# A nanobody against a bacterial helix-turn-helix protein

A tyrosine stands on a helix near the start of our target, with leucines for neighbors and lysines and glutamates close by. This part greasy, part charged surface belongs to a bacterial HTH cro/C1-type domain-containing protein, and we approach it with a nanobody. Every structure and binding outcome here is a computer prediction, with nothing measured.

The target sequence: MKTTFGEYIRLLRNKNELTLTQLAAKLDLDSANLSKIENGKRDFDEKRLPKLAKIFKLNLTELRNEYVTDQIGKHIYETNCTKQLLQVAEEKAEYRRKLNKTLQA

The starting nanobody: EVKLVESGGGLVQPGGSLRLSCAASGSVLGLLTTGWYRQTPGKQRDLVADIDLRDRINYGDSVKGRFTISRDNTKNTVYLQMNSLKPEDTAVYYCYGRLQSGKEYWGQGTQVTVSS

A model of the two together, with the target as the first chain:
């Protein structure tokens, strides 16, 4: 089963019986902003991940992994990135890893 | 570090009941599809039941109607209520969790023995 990160936030909120307004207040967001985030119309701010993890008592490292994989998936979808282009992107990522090791040496 | 710890196994007569518990450390239960697998010696692990992030439940065919999975997010615990136990249910039962990323977590297992 897969979700967007916004859908995942909505699931967490519903399971904890929080209204949109209640969770928005805990995140220092207005409810309209949180609604857009849950519906995928606005990105969740990565800087708020620690607060989200604290609210729902979640492991931050794994929550960040859920966030990052969703962001990558969204970009792939929005650009209509083909499997062939993803292969090239993976090769470019490996090149950047090698480049960073050379610069750090 | 995430760990899954099973409890509640033991010896029970045919027709009896047991309740298995799986406690998750590291506060990740809300991120997991979680459930139970079982294994007899020499065989691969078989799905008993799982519950996903949307509380959709899937049961193995041999346990439908007899076993019930549930989850308590406030206790970071998933349960397996096993009723009408049969000798064929004898196995090591493993708690299992999977993140959407595909990362899997397994418990150490708890023995369930159904014997006269």
């Amino acid at each position: 089963m897969k979700t967007t990160f916004g859908e995942y936030i909505r699931l967490l909120r519903n399971k904890n019986e929080l209204t949109l307004t209640q969770l928005a207040a805990k995140l220092d967001l207005d409810s309209a902003n949180l609604s857009k985030i849950e519906n995928g119309k606005r990105d969740f701010d990565e800087k708020r991940l620690p607060k989200l993890a604290k609210i729902f008592k979640l492991n931050l490292t794994e929550l960040r992994n859920e966030y990052v994989t969703d962001q990558i998936g969204k970009h792939i979808y929005e650009t209509n990135c083909t499997k062939q282009l993803l292969q090239v992107a993976e090769e470019k990522a490996e090149y950047r890893r090698k480049l960073n090791k050379t610069l750090q040496a | 570090e995430v760990k899954l710890v099973e409890s509640g196994g033991g010896l029970v007569q045919p027709g009896g009941s047991l309740r298995l518990s799986c406690a998750a450390s590291g506060s990740v239960l809300g991120l997991l599809t979680t459930g139970w697998y079982r294994q007899t010696p020499g065989k691969q692990r078989d799905l008993v039941a799982d519950i996903d992030l949307r509380d959709r439940i899937n049961y193995g065919d041999s346990v439908k109607g007899r076993f019930t999975i549930s989850r308590d997010n406030t206790k970071n615990t998933v349960y397996l209520q096993m009723n009408s136990l049969k000798p064929e249910d004898t196995a090591v039962y493993y708690c299992y969790g999977r993140l959407q990323s595909g990362k899997e977590y397994w418990g150490q297992g708890t023995q369930v023995t159904v014997s006269s």

Numbering runs sequentially along each chain rather than following an antibody scheme. That tyrosine is the target's Y8. At the outset, the nanobody's CDR1 lies beside target Y8, L58 and N59, CDR2 covers M1, Y8, L11 and K15, and CDR3 meets K2, T3, E62 and E66. Mutations always refer to the nanobody, and we compare each variant with the incumbent, the best design so far.

## D52P and S101I

We begin with D52P in CDR2 and S101I in CDR3, and predicted affinity decreases. The old aspartate only grazes target M1 and K15, and the serine grazes E66. The variant cannot be placed reliably. Proline may strain the loop, but either mutation could be responsible.

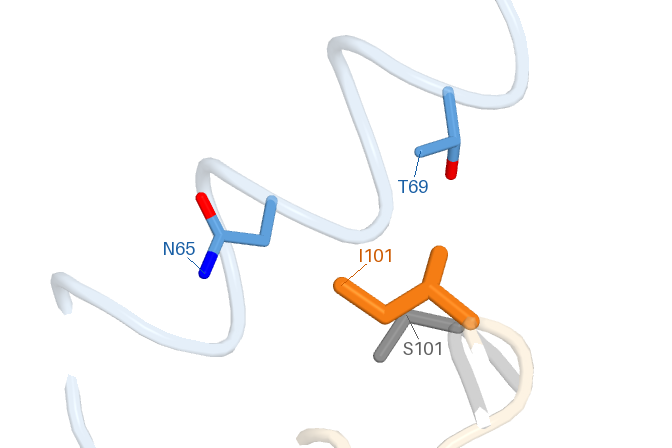
S101I is overlaid on the earlier pose near target N65 and T69, with the old side chain gray, the new one orange and target residues blue. Throughout, dashed lines are the polar contacts of just the one model drawn; the discussion ignores those that don't recur across predictions.

## G30M, L53F and Y105H

Together, G30M, L53F and Y105H are expected to reduce affinity. All three sit at the interface: G30 hydrogen bonds through its backbone to target Y8, L53 rests against M1, Y8 and L11, and Y105 hydrogen bonds to E62. Added bulk might crowd the area around Y8, though the variant's pose is too uncertain to tell.

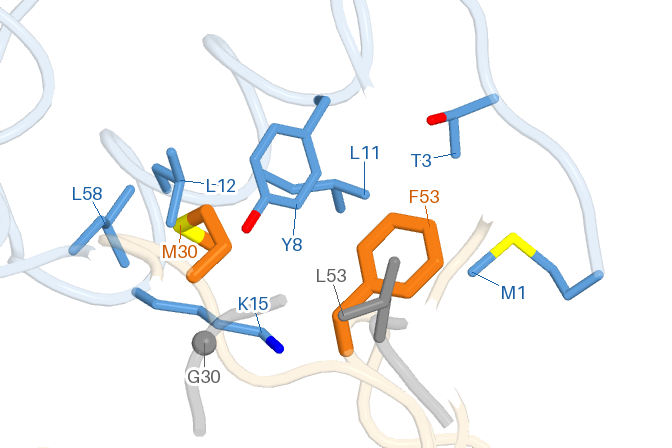
L53F and G30M are overlaid on the earlier pose among target Y8, L11, K15 and L58.

## S101Y

On its own, S101Y is predicted to stabilize the complex. Where serine hardly reaches the target, tyrosine lies along E62, N65, E66 and T69 and hydrogen bonds to N65. Even polar helix residues offer carbon atoms to lean on, so the larger side chain probably helps by covering them. The nanobody's R54 also gains a salt bridge to target E7. This becomes the incumbent.

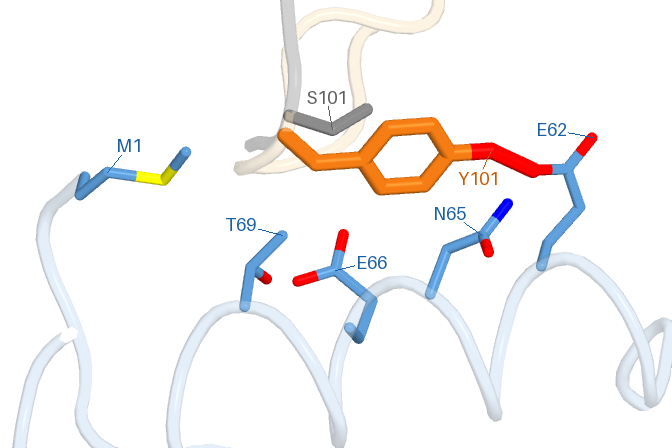
S101Y is shown beside target E62, N65, E66 and T69.

## V28E and Y101N

With V28E and Y101N, predicted affinity decreases sharply, and no dependable pose emerges. V28, in CDR1, has no lasting target contact to lose. Asparagine can hydrogen bond but lacks the broad surface that Y101 lays on the helix, a plausible cost, although the new charge at 28 may matter too.

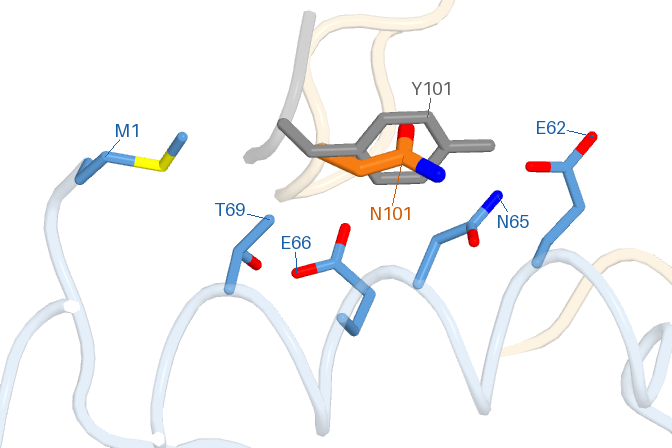
Y101N is overlaid on the earlier pose by target E62, N65, E66 and T69.

## D52N and Q100N

The pair D52N and Q100N is predicted to destabilize the complex severely. D52 makes no persistent contact in the incumbent, whereas Q100 hydrogen bonds to target T3 and E66. Both mutations are chemically modest, one removing a charge and the other a methylene. With the pose unresolved, contacts offer no explanation.

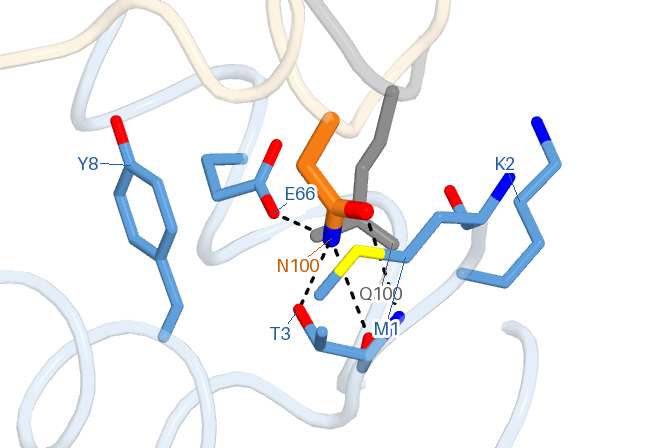
Q100N appears with target K2, T3, Y8 and E66.

## R54H, R56I and Y101T

Combining R54H, R56I and Y101T is expected to reduce affinity greatly. In CDR2, R54 pairs with target E7, touches L11 and hydrogen bonds to the K2 backbone, while R56 has no regular partner. Histidine gives up arginine's reach and dependable charge, and threonine offers far less surface than Y101. Either might matter, but the variant finds no convincing placement.

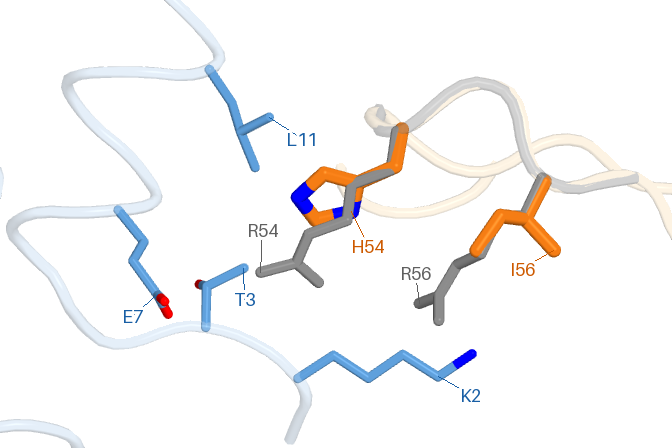
R54H and R56I are overlaid on the earlier pose near target K2, T3, E7 and L11.

## D55T and Y101R

A large predicted decrease in affinity follows D55T and Y101R. Threonine cannot keep D55's salt bridge to target K15, and flexible arginine replaces the ring on the helix. A positive charge might seem suited to target E62 and E66, yet no trustworthy pose supports that idea.

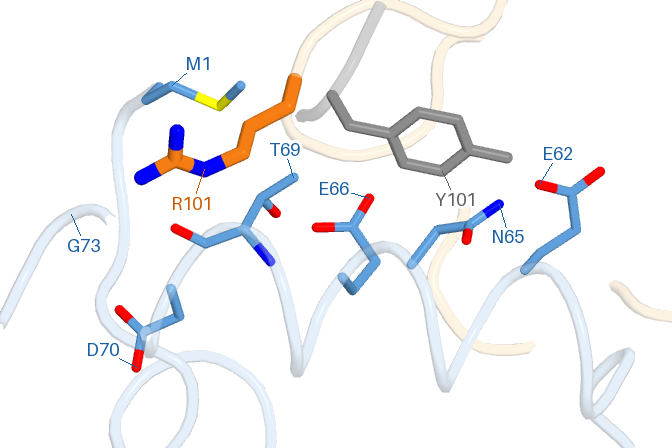
Y101R is overlaid on the earlier pose near target E62, N65, E66 and D70.

## Q100N

Taken alone, Q100N leaves predicted affinity essentially unchanged. The shorter amide still hydrogen bonds to target T3 and E66, and a backbone bond to K2 appears. Either amide length apparently serves, so this mutation alone does not account for the earlier loss alongside D52N. The incumbent keeps its glutamine.

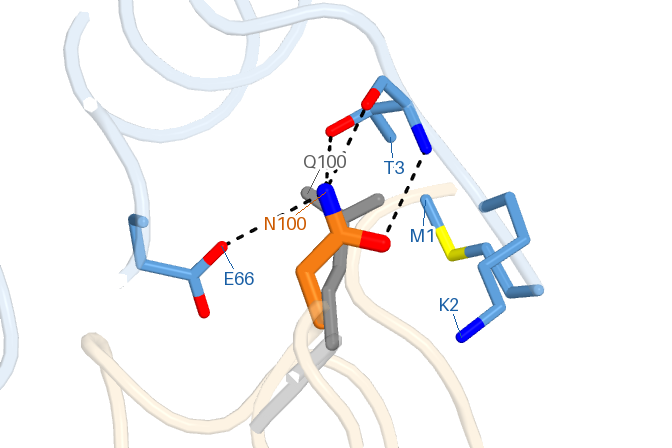
Q100N is shown among target M1, K2, T3 and E66.

## L29N, L53M and Q100N

The trio L29N, L53M and Q100N is expected to enhance affinity. L29 has no stable contact, but asparagine there hydrogen bonds to the backbone of target F56. At 53, methionine lies against target L11 and K15, where leucine meets Y8 and L11. N100 preserves the bonds to T3 and E66.

The nanobody's K103 gains a salt bridge to target E62, while those from R54 and D55 disappear, so those CDR2 charge pairs seem dispensable. Since Q100N was neutral alone, the benefit may come from 29 or 53, but we cannot divide the credit. All three carry forward.

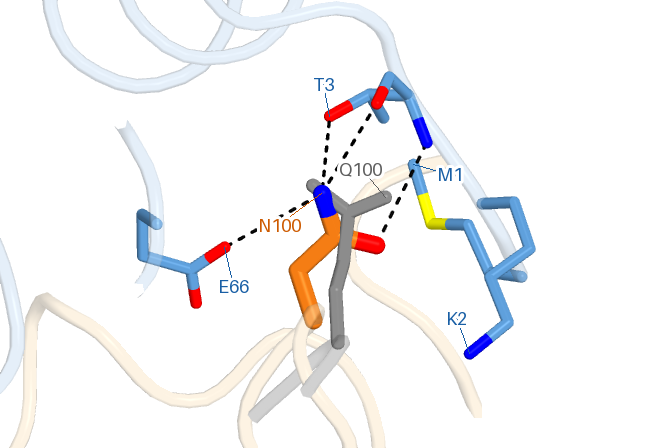
Q100N, one of this variant's mutations, sits by target K2, T3 and E66.

## N29I and N100D

Predicted affinity decreases steeply with N29I and N100D, and the binding pose is uncertain. Isoleucine has no polar group to offer the backbone of target F56. Aspartate keeps N100's shape but cannot donate a hydrogen bond as the amide does, and it would put negative charge beside target E66. Both are reasonable suspects.

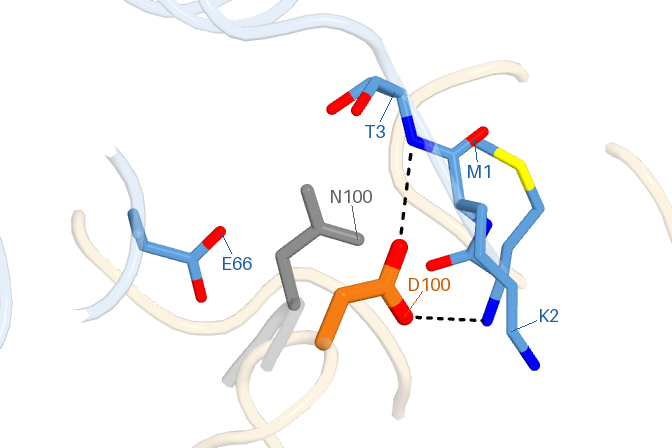
N100D is drawn with target M1, K2, T3 and E66.

## N29W, N100W and Y105R

Introducing N29W, N100W and Y105R is predicted to destabilize the complex strongly. The original residues hydrogen bond to the target's F56 backbone, to T3 and E66, and to E62, respectively. Tryptophan may be too bulky where a compact amide fits, though we have no credible pose to check.

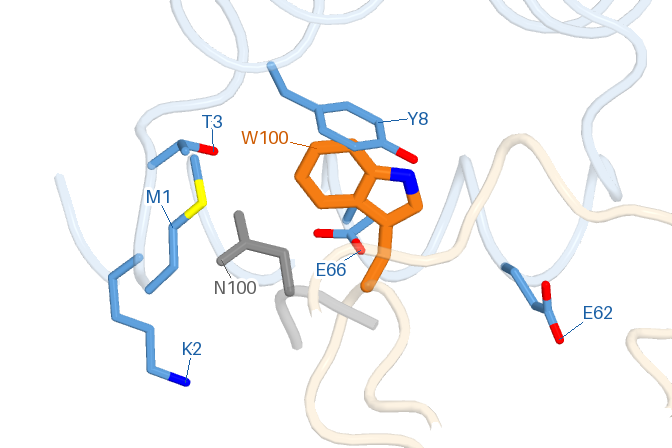
N100W is overlaid on the earlier pose amid target T3, Y8, E62 and E66.

## D52N

By itself, D52N makes no appreciable difference to predicted affinity. Aspartate and asparagine both rest against target M1, suggesting that the charge is unimportant here, and the nanobody's L32 loses touch with Y8. This incumbent already carries N100, so the pair that fared badly earlier is tolerated in a new background. The contacts do not say why. We keep D52.

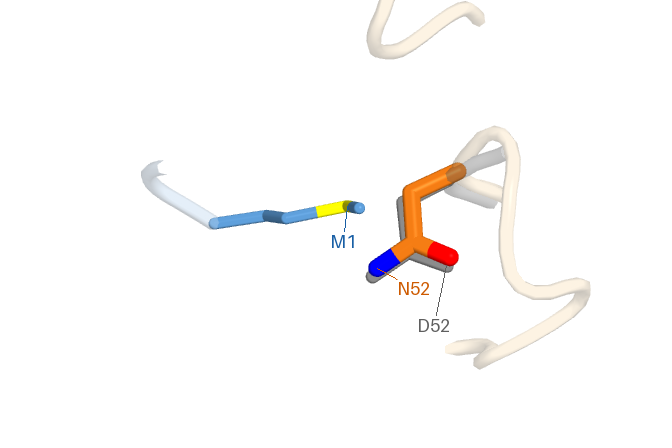
D52N is shown next to target M1.

## L32A and T34E

Next come L32A and T34E in CDR1, and predicted affinity increases. Alanine gives up leucine's contact with target Y8 and merely brushes M1. Neither residue at 34 holds a consistent contact.

The gains are elsewhere: the V28 backbone bonds to target K15, N29 reaches N16, and R54 returns to L11. Meanwhile N100 loses its bond to the target's T3 backbone, and Y101 leaves T69. Perhaps the loop settles differently, but neither mutation is isolated. Both join the incumbent.

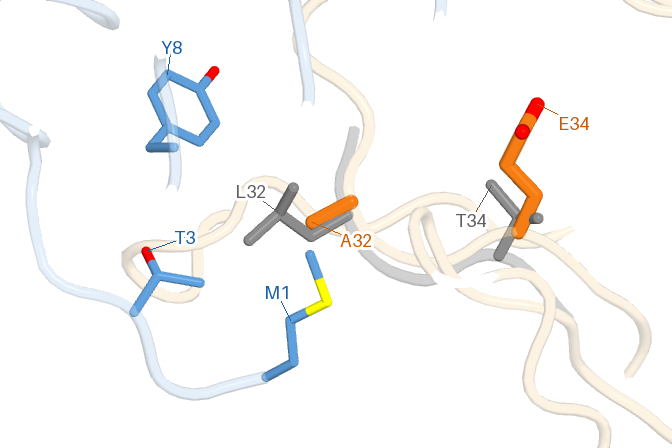
L32A and T34E are shown with target M1, T3 and Y8.

## G30Y

The single mutation G30Y is expected to reduce affinity substantially. Glycine only skims target Y8 and L58, whereas tyrosine spreads over L58, N59, E62 and L63 and hydrogen bonds to the backbone of N59 and L63. More contact, then, need not mean a better design. The nanobody's S27 loses N59, and I would infer that CDR1 needs glycine's small size or flexibility to sit well.

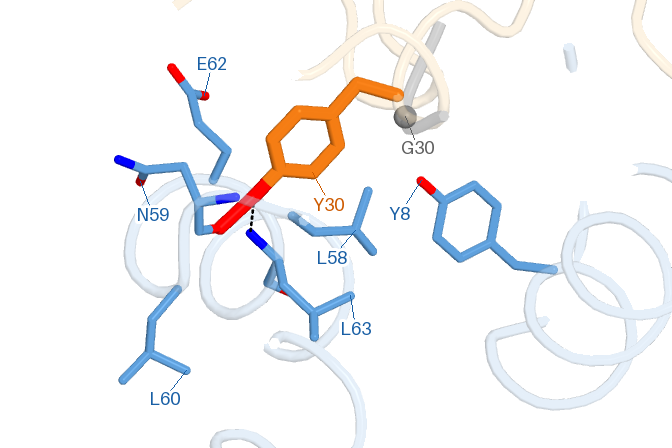
G30Y is drawn among target Y8, L58, N59, E62 and L63.

## G30W and N100Y

Placing G30W with N100Y greatly decreases predicted affinity and leaves the pose undetermined. Both put large rings near target Y8, and the second removes the amide that bonds to T3 and E66. Given G30Y, tryptophan at 30 could be enough, so we learn little about N100Y itself.

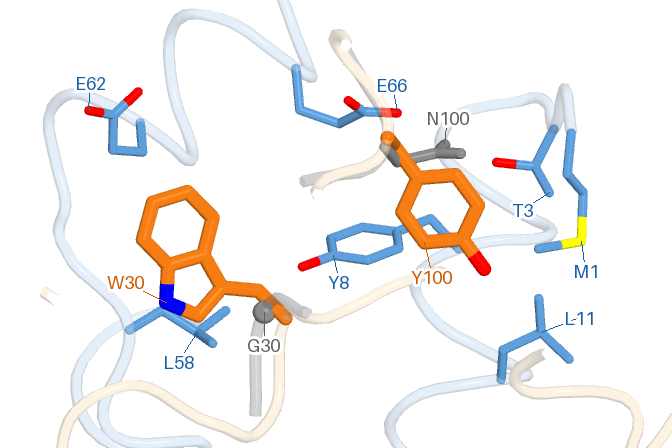
N100Y and G30W are shown around target T3, Y8, L58 and E66.

## M53L and Y101K

M53L with Y101K is predicted to destabilize the complex. Leucine contacts target M1, Y8, L11 and K15, where methionine covers M1, L11 and L12. Lysine forms a salt bridge with target D70 but abandons the tyrosine's contacts with E62 and N65. CDR1 also loses its bonds to target K15 and N16. The new charge pair apparently does not offset the combined changes.

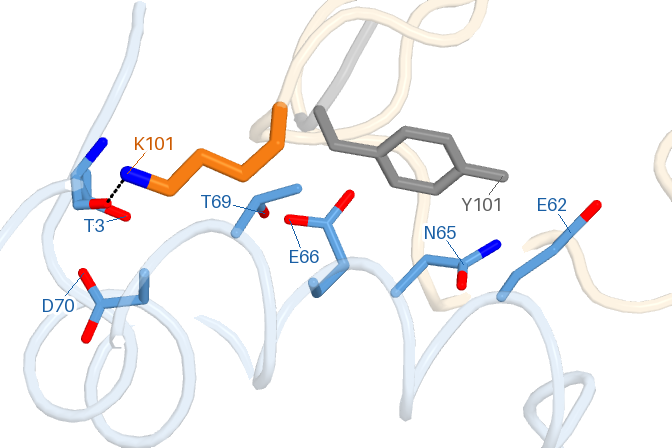
Y101K appears with target T3, E62, N65, E66 and D70.

## N29A, L99V and N100H

For N29A, L99V and N100H, the expected reduction in affinity is large. Alanine touches target F56 but cannot make N29's hydrogen bonds. Valine scarcely reaches target E62, which L99 leans against. Histidine keeps a bond to target E66 but trades T3 for the M1 backbone. E34 gains a salt bridge to target K15, yet S27 and Y101 lose contacts, so the damage looks widely spread.

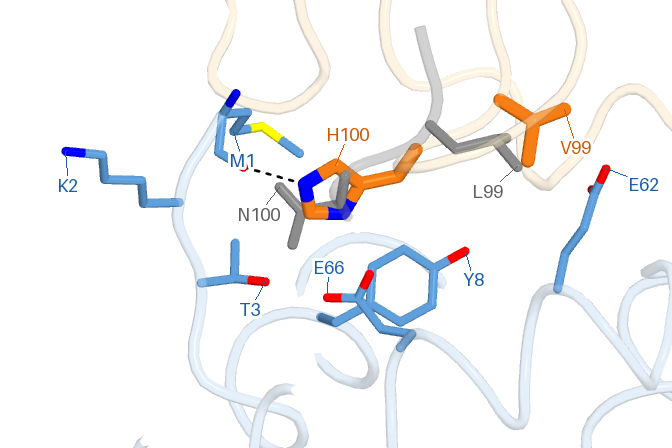
N100H and L99V are shown near target M1, T3, E62 and E66.

## G30S and D52W

With G30S and D52W, the complex is predicted to be much less stable. Serine hydrogen bonds to the target's N59 backbone, and tryptophan extends the contact at 52 from M1 to T3 and L11. However, S27 leaves target L58 and N59, V28 loses K15, and R54 comes close to that same positively charged lysine. Even a small side chain at 30 may disturb CDR1, though the tryptophan could equally be responsible.

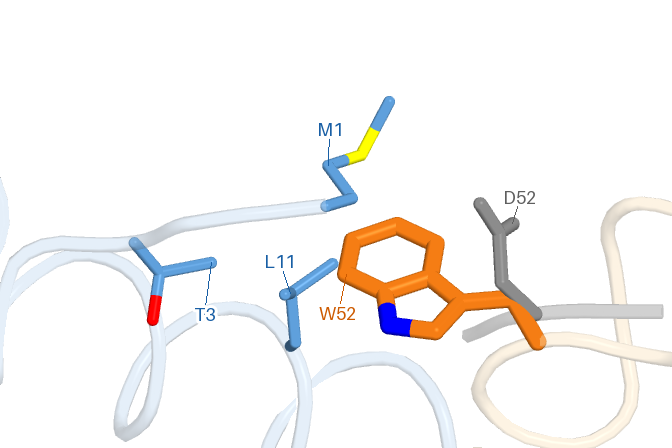
D52W is drawn against target M1, T3 and L11.

## S27T and Y101L

Predicted affinity holds about level with S27T and Y101L. Threonine touches target L58 and N59 more lightly than serine does. Leucine still lies against target N65 and E66, without tyrosine's hydrogen bonds, and K103 and Y105 let go of E62. This suggests that nonpolar coverage at 101 matters more than the ring or hydroxyl, although S27T could be compensating. The incumbent stays.

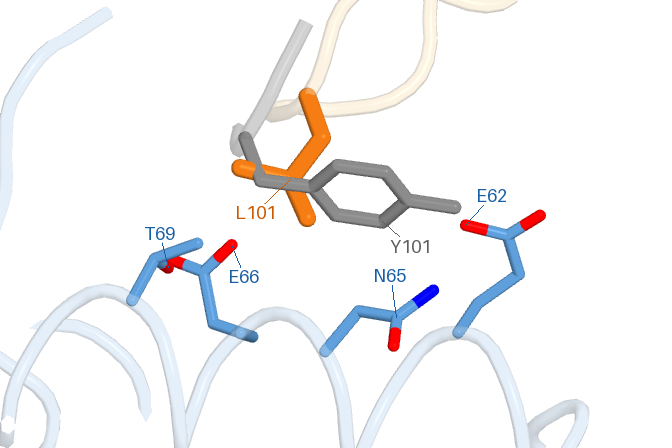
Y101L is shown beside target E62, N65, E66 and T69.

## What this target wants

The best design carries L29N, L32A, T34E, L53M, Q100N and S101Y. Its predicted affinity is far above that of the start, and its modelled interface is moderately confident.

The final sequence: EVKLVESGGGLVQPGGSLRLSCAASGSVNGLATEGWYRQTPGKQRDLVADIDMRDRINYGDSVKGRFTISRDNTKNTVYLQMNSLKPEDTAVYYCYGRLNYGKEYWGQGTQVTVSS

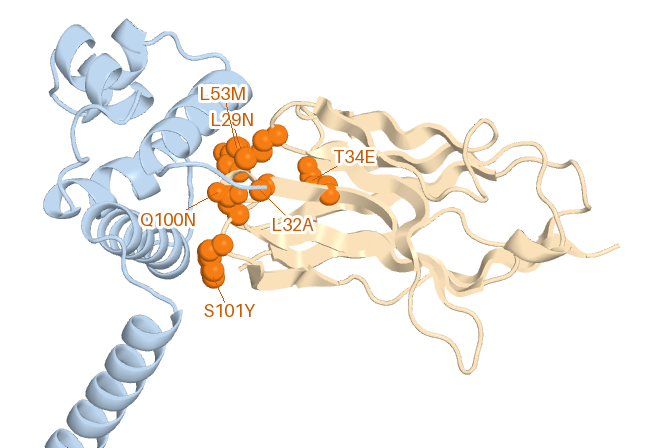
The whole final complex shows the target in pale blue and the nanobody in pale orange, with side chains that differ from the start as orange spheres.

In CDR3, the predictions favor a sizable, largely nonpolar side chain at 101 against target N65 and E66. Tyrosine is the only mutation shown to help alone, and leucine appears tolerable. Position 100 suits a neutral amide that bonds to target T3 and E66, while L99, K103 and Y105 gather around E62.

In CDR1, they favor glycine at 30 and asparagine at 29, the latter bonding to target N16 and the F56 backbone, with S27 resting on L58 and N59. Alanine at 32 and glutamate at 34 are supported only as a pair. In CDR2, the favored design has a compact residue at 52 and flexible, hydrophobic methionine at 53, over target M1, L11 and L12.

The predictions argue against bulk at 30. More tentatively, since these mutations came in combinations, they disfavor acids or rings at 100, short polar or positive residues at 101, and loss of the amide at 29. An added contact or salt bridge is no guarantee of improvement, so judge it by how the rest of the interface responds.